Client: The target is a serine aminopeptidase S33 domain-containing protein from Bacillota: MRLMMLYGVNCTKDVWNHIVPYFKNFEIDYVEYPHEITSTAKKVDDITEWVYKNYNQHHYDAIIGHSLGGIIAMQLITKYKMKVDKLIYLDTNLKPANKFYRNLMTQKNMEKYGVSILQILNKERRFYTDELLESIQVDFDYTNLVNEIPQNIYAIYGDRGMPEYPNKIQDLNLSPQTLSNLNLVFIHNSCHMIMVENPKQLSEVIKKILEAK

The starting antibody Fv, numbered sequentially along each chain, is: VH: EVQLQESGPSLVKPSQTLSLTCSVTGDSVSRNDWSWIRKFPGNKLEYMGYIGRIGDTDYHPSLKSRISITRDTSKNQYYLQLNSVTTEDTATYYCASDDLNVWGAGTTVTVSS VL: DIVLTQSPATLSVTPGDSVSLSCRASQSIVLFLHWYQQKSHESPRLLIKYTLLLMSGIPSRFSGSGSGTDFTLSINSVETEDFGMYFCQQDSEWPETFGGGTKLEIK

Co-folded model of the target and the binder:
Amino acid sequence: MRLMMLYGVNCTKDVWNHIVPYFKNFEIDYVEYPHEITSTAKKVDDITEWVYKNYNQHHYDAIIGHSLGGIIAMQLITKYKMKVDKLIYLDTNLKPANKFYRNLMTQKNMEKYGVSILQILNKERRFYTDELLESIQVDFDYTNLVNEIPQNIYAIYGDRGMPEYPNKIQDLNLSPQTLSNLNLVFIHNSCHMIMVENPKQLSEVIKKILEAK
Amino acid sequence: EVQLQESGPSLVKPSQTLSLTCSVTGDSVSRNDWSWIRKFPGNKLEYMGYIGRIGDTDYHPSLKSRISITRDTSKNQYYLQLNSVTTEDTATYYCASDDLNVWGAGTTVTVSS
Amino acid sequence: DIVLTQSPATLSVTPGDSVSLSCRASQSIVLFLHWYQQKSHESPRLLIKYTLLLMSGIPSRFSGSGSGTDFTLSINSVETEDFGMYFCQQDSEWPETFGGGTKLEIK
């Protein structure tokens, strides 16, 4: 099986380090965006174009996109018609979501991983434009991409350590029509940084998705 | 650029309702979460509550029985209503984005008979 | 409610001095501590989020450190524009709370 991994804004491929051991038998492209691309990108499409130009030569059993990487994954399918069997995104907001979905990590995971993750974010933020950041944080709506994707879409979110929170679905701020096109999965004891906070359960869920027809 | 401006009365009598307006420019009030904060004489700050982008609210427990935060998307404004005020509600009131990155200039309200 | 205690209440320095401002929490807030500056007749300005993350447009002479209950805002070589009030704030536990502030003033 061949997979593509796309990290989110202000990250590096090192955010995947905790899941690497669970995918030893897979061929995985851990995409890393050059700073000369991110420093000049004004919209998500600019990064997506670079990814397509450098990774269009393979068929992927799945693309896994985290945050911004989820939007990139959808654009690779809809705009560039990349050969992909399954789309999985991790904590991607298609529209502005409420406060429940804006936490970086649980308190326990912030204790364990917070310093290392915040140092990556602080270092990398210099290499993104304000215009790009606004397109994914302030005034945005990418829900039309969901309607254009014929593949099954698996939307994976952290449960924020609150598995019984009654408004999890409502707080995504998505229409019933958009929600009907998504297979929602929640990973225990994780927020935005799911691949760092609960790599074991995330990996189990991803493998189960890859086995599905 | 996002800008916030508070407006409302500078003087309110005890037992009355304090009503303040925050006017938002450079962003839609429905696309962000918005907070009210107040600064008492003596420089103590209190986070009063917020209204979220889908209309959800949460309030400081000490205020919950008498506070309401609402919004009007057609006017691009959100509002603070504080019922049954006392002299201890005398403060400078700020509206802010909920990440507390963008603040209004503040409006001073005195509660006095 | 989590109480944040800032010290000292007032710090008098000469431009060019390096300073440290303390914020202590009544219980662990991990890294959920944020720093604000408020100059006279201005609104508060966010300097540092999550103890460590320097906000866009904030000079590199500002830095944050600490974790758990003990936090520090450092200013390396204070400039005349830095004088004013400094507040810490936590959002680890509802309700969010602020410290009482430290006034940084010219000696």

Consultant: All structures and binding effects here are computed predictions rather than measurements.

Client: The first round combines VH D27P and I54P with VL F32L and L52T. Asp27 has no steady contact, Ile54 touches target Gln170, Phe32 target Gln107 and Met110, and Leu52 target Val115 and Leu118. Does this reduce binding?

Consultant: Yes, predicted binding falls sharply, and no reliable complex emerges. Prolines may distort the loops, and smaller VL side chains may cover less hydrophobic surface, but the effects are inseparable.

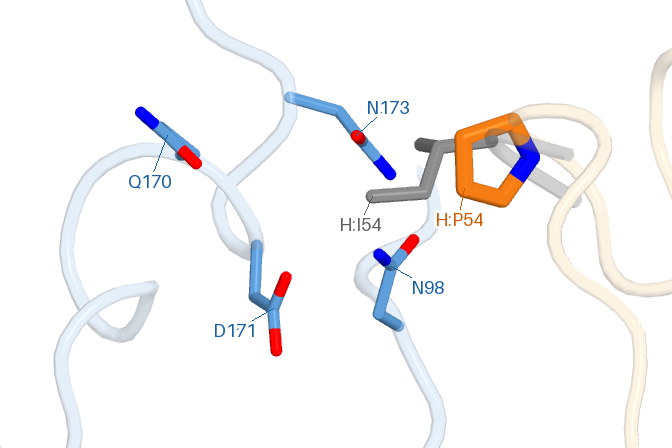
VH I54P near target Gln170, with the old side chain gray, the new one orange and target residues blue. Dashes in these pictures mark polar contacts in a single prediction; the text follows the consensus of the predictions, so the two can differ.

Client: VL Val30 rests against target Gln107, Met110 and Glu111. Describe how V30Q binds compared with the template, our best design so far.

Consultant: It is predicted to bind far more weakly, with no dependable placement. This lone replacement suggests that a compact, nonpolar side chain suits that helix better than a longer, polar one.

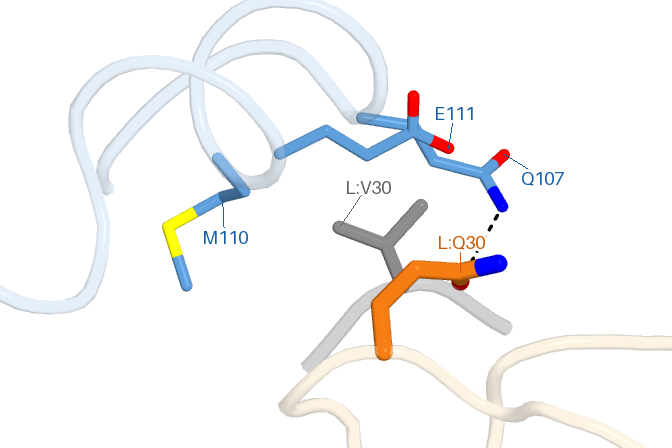
VL V30Q beside target Gln107, Met110 and Glu111.

Client: Next come VH D33A and I54F with VL L31R and L52W. Asp33 forms a salt bridge with target Arg102, and Leu31 touches target Met110, Gly114 and Val115. Ile54 and Leu52 sit as before. Is binding better?

Consultant: No, it is predicted to be much worse, and the docking is uncertain. The lost salt bridge, a charge on a hydrophobic patch and the added bulk could each contribute.

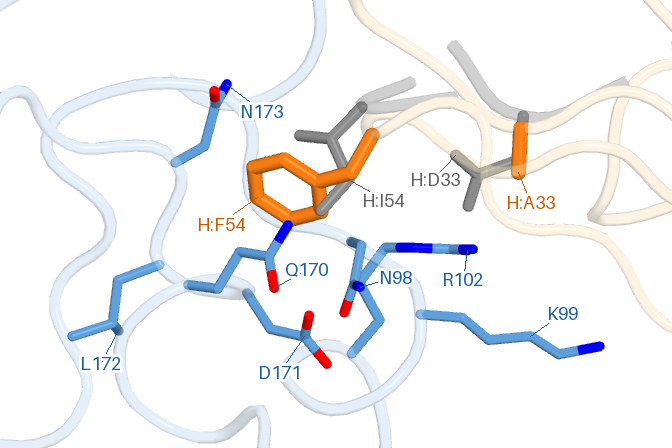
VH I54F and D33A near target Gln170 and Arg102, with the variant laid onto the earlier design's pose.

Client: VH G26Y, S28Y, V29S and G52K replace residues without steady target contacts. Is that a gain, a loss or neutral?

Consultant: A predicted gain, and this becomes the template. Lys52 forms a salt bridge with target Asp171 and a hydrogen bond with Tyr165. Both new tyrosines graze target Asp139, while Ser29 makes no steady contact. VH Asp56 gains a hydrogen bond to target Asn167, though VH Arg31 loses its bridge to Asp139 and some packing disappears. The new polar contacts may help, but no single replacement can take the credit.

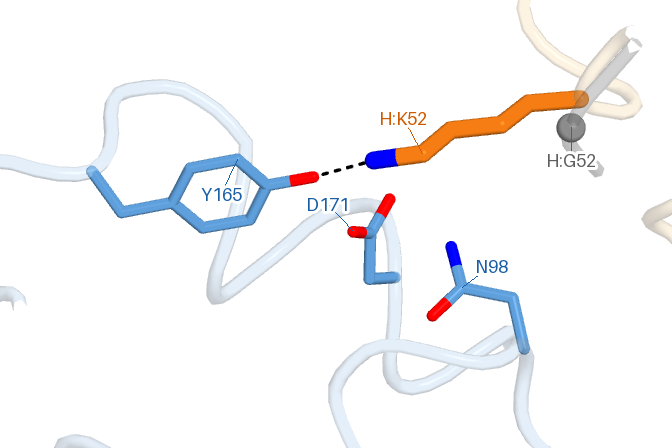
VH G52K near target Tyr165 and Asp171, with the old binder laid onto the new pose.

Client: Consider VH L100R with VL F32S, L52F and S56T. Leu100 has no steady contact, Phe32 covers target Gln107 and Met110, Leu52 meets target Leu118 and Asn122, and Ser56 hydrogen-bonds to target Asp130. Tighter or looser?

Consultant: Far looser in the prediction, with no trustworthy arrangement. Removing the ring from target Met110 is a plausible cause, although the other replacements may matter too.

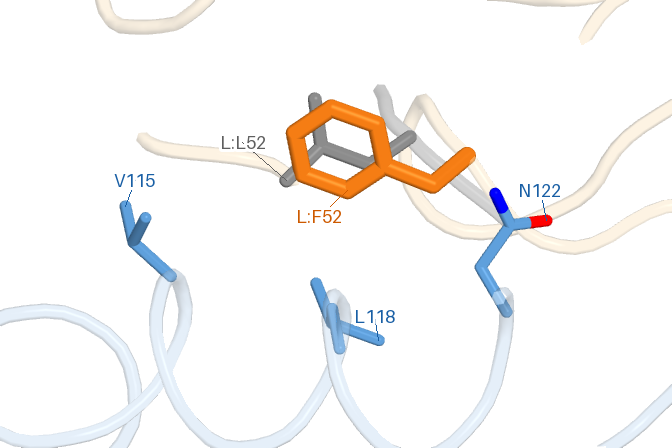
VL L52F near target Val115, Leu118 and Asn122.

Client: The backbone of VL Leu54 hydrogen-bonds to target Asn122 and Arg125. Does L54Y reduce binding?

Consultant: No, it increases predicted binding and joins the template. Tyr54 loses the bond to Arg125 but keeps the one to Asn122 and now lies against that residue. VL Leu53 also settles onto target Leu118. The broad ring probably improves the fit along this helix.

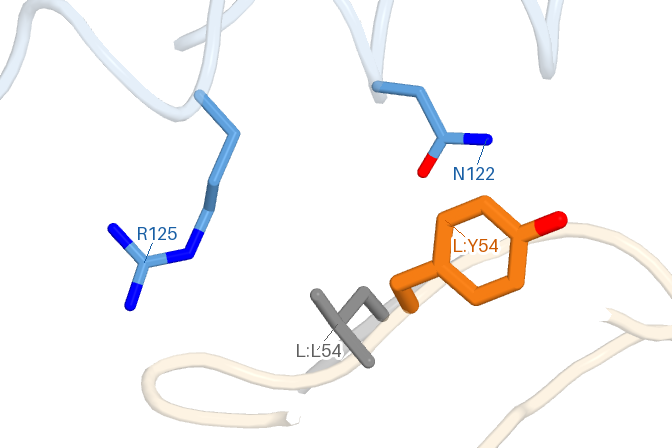
VL L54Y beside target Asn122 and Arg125.

Client: VH Lys52 pairs with target Asp171 and Tyr165. How does K52T compare with the template?

Consultant: It is predicted to bind about equally, so Lys52 stays. Threonine instead touches and hydrogen-bonds to target Asn98. VH Ile54 also meets Asn98 and VH Asp33 bridges to target Arg102, while VH Asp56 loses its hydrogen bond. These contacts apparently compensate, so the lysine's salt bridge looks dispensable.

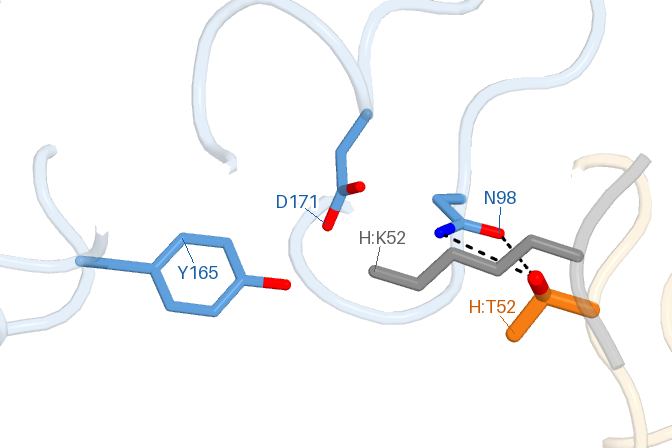
VH K52T among target Asn98, Tyr165 and Asp171.

Client: VH Asp99 lies against target Arg102. Is binding better after D99R, or not?

Consultant: Not better. It is predicted to be worse, so Asp99 remains. Arginine reaches target Pro96 and hydrogen-bonds to the backbone of Gln137 and Val138, but it also puts positive charge beside Arg102. Repulsion probably outweighs the added contacts.

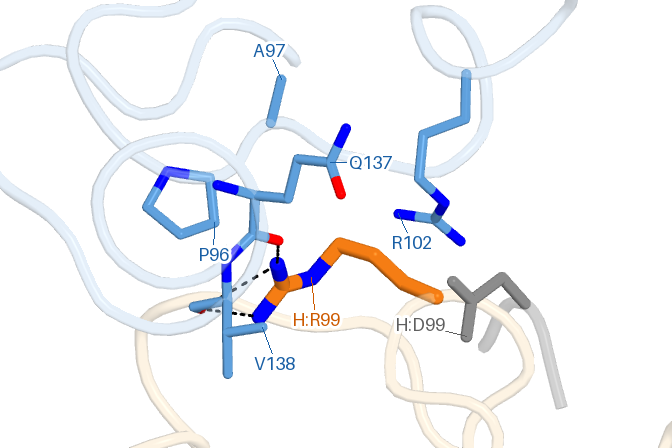
VH D99R near target Pro96, Arg102, Gln137 and Val138.

Client: VH Asp58 has no steady target contact. Would you label D58Y a gain, a loss or neutral?

Consultant: A computed gain, which is carried forward. Tyrosine makes no steady contact either, and VH Ser30 loses its touch on target Pro96, so the contacts do not explain the improvement.

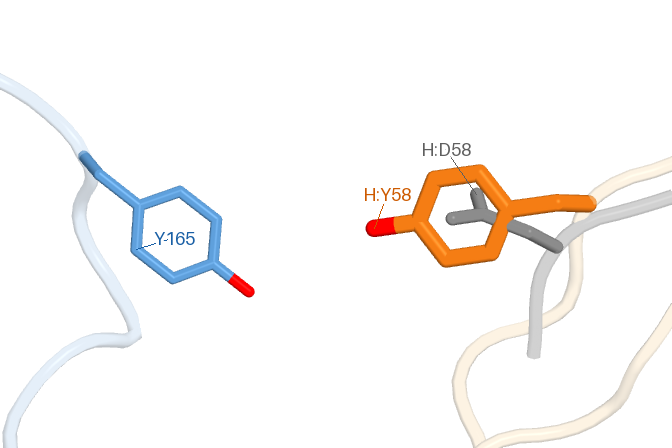
VH D58Y with target Tyr165.

Client: VL Met55 also lacks a steady contact. Is M55K a tighter or a looser binder?

Consultant: Looser, as modelled, so methionine stays. Lysine only brushes target Arg125. The like charges may be unfavorable, but so faint a contact is thin evidence.

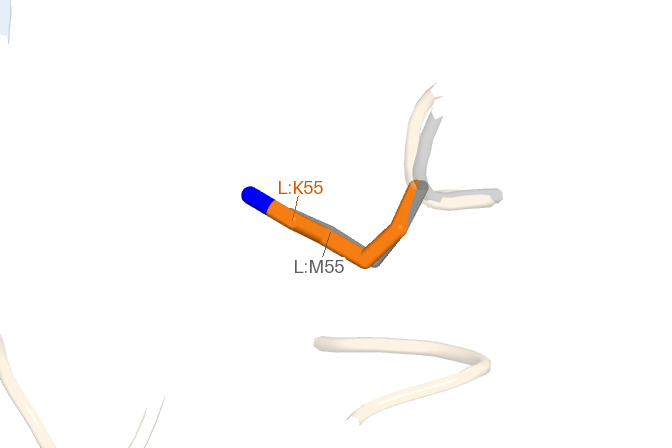
VL M55K, with no target residue close enough to be drawn.

Client: Now take VH R31L with VL L31F, F32W and S92G. Arg31 has no steady contact, Leu31 and Phe32 flank target Met110, and Ser92 hydrogen-bonds to target Gln107. Does this reduce binding?

Consultant: Yes, predicted binding drops steeply, and the complex cannot be placed reliably. Larger rings may crowd Met110, and glycine removes a hydrogen-bonding hydroxyl, but neither effect is isolated.

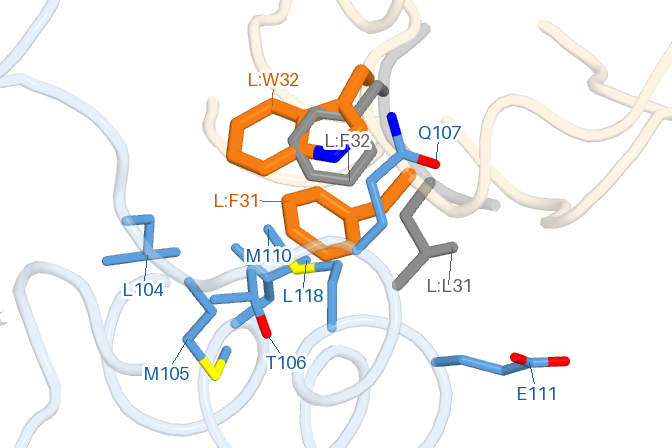
VL L31F and F32W around target Gln107 and Met110, with the variant laid onto the earlier design's pose.

Client: VH Ser29 only skims target Pro96, Asp139 and Phe140. Describe how S29A binds relative to the template.

Consultant: It is expected to bind much as the template does, and serine is kept. Alanine makes no steady contact, which suggests those faint touches contribute little.

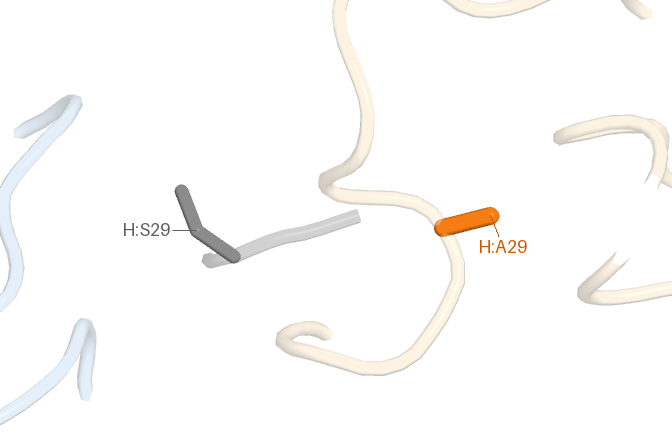
VH S29A, with the old binder laid onto the new pose and no target residue close enough to be drawn.

Client: Then there are VH R53N and I54R with VL Y50F and Y54F. Arg53 touches and hydrogen-bonds to target Asn173, and Ile54 meets target Asn167 and Gln170. Tyr50 covers target Leu104, Met110 and Leu118, and Tyr54 target Asn122. Is binding better?

Consultant: No, the prediction is worse, and the template stands. Asn53 keeps the hydrogen bond but loses the packing, and Arg54 retains only Gln170. Phe50 preserves its contacts, while Phe54 shifts its ring to target Arg125. Reduced VH packing may be responsible, though the missing hydroxyls could also matter.

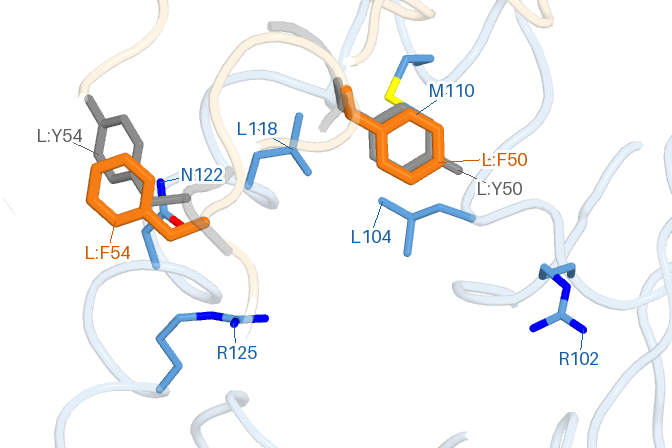
VL Y50F and Y54F near target Leu104, Met110, Leu118, Asn122 and Arg125.

Client: VH S29V, K52G and Y58D with VL Y54L restore starting residues. Ser29 skims the target, Lys52 bonds to target Tyr165 and Asp171, Tyr58 has no steady contact, and Tyr54 lies on target Asn122. Gain, loss or neutral?

Consultant: A large predicted loss. The binder shifts, Gly52 contacts nothing steadily, and Leu54 keeps only backbone bonds. VH Arg53 and Asp56 lose their partners, although VH Asp98 gains a salt bridge with target Lys99. This fits the earlier gains from both tyrosines, and suggests the retained VH Tyr26 and Tyr28 are insufficient alone.

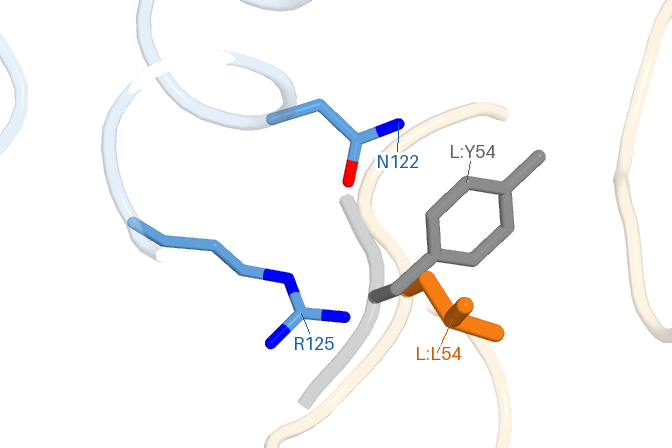
VL Y54L beside target Asn122 and Arg125.

Client: Which design is best overall?

Consultant: The one carrying VH G26Y, S28Y, V29S, G52K and D58Y with VL L54Y. It is predicted to bind far better than the start, with a confidently modelled interface: VH: EVQLQESGPSLVKPSQTLSLTCSVTYDYSSRNDWSWIRKFPGNKLEYMGYIKRIGDTYYHPSLKSRISITRDTSKNQYYLQLNSVTTEDTATYYCASDDLNVWGAGTTVTVSS VL: DIVLTQSPATLSVTPGDSVSLSCRASQSIVLFLHWYQQKSHESPRLLIKYTLLYMSGIPSRFSGSGSGTDFTLSINSVETEDFGMYFCQQDSEWPETFGGGTKLEIK

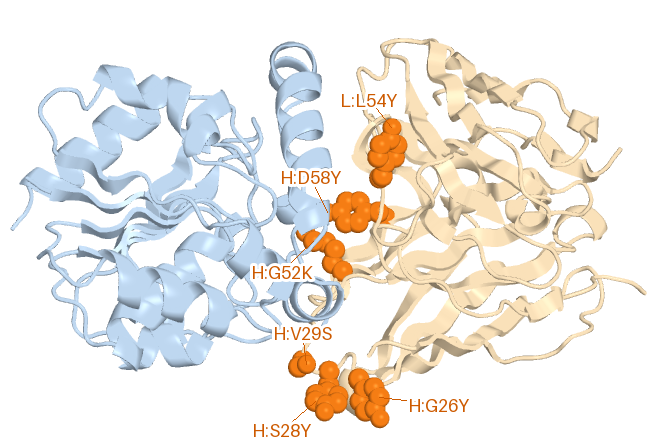
The final complex, with the target pale blue, the binder pale orange and side chains that differ from the start as orange spheres.

Client: What does this target want from a binder?

Consultant: The predictions favor hydrophobic coverage of target Met110, Val115 and Leu118 by VL Val30, Leu31, Phe32, Tyr50, Leu52 and Leu53. Only Val30 is probed alone, but every round altering positions 30 to 32 fares far worse. Nearby, they favor VL Tyr54 against target Asn122, with VL Ser92 and Ser56 bonding to target Gln107 and Asp130.

Target Lys99 and Arg102 suit acidic partners, here VL Glu96 and VH Asp98 and Asp99. VH 52 accepts lysine or threonine, each finding a polar partner, while VH Arg53, Ile54 and Asp56 engage the target loop from Asn167 to Asn173. Tyrosine is preferred over aspartate at VH 58 for unexplained reasons.

The predictions argue against glutamine at VL 30, positive charge at VH 99 or VL 55, and changing several of the hydrophobic VL contacts at once.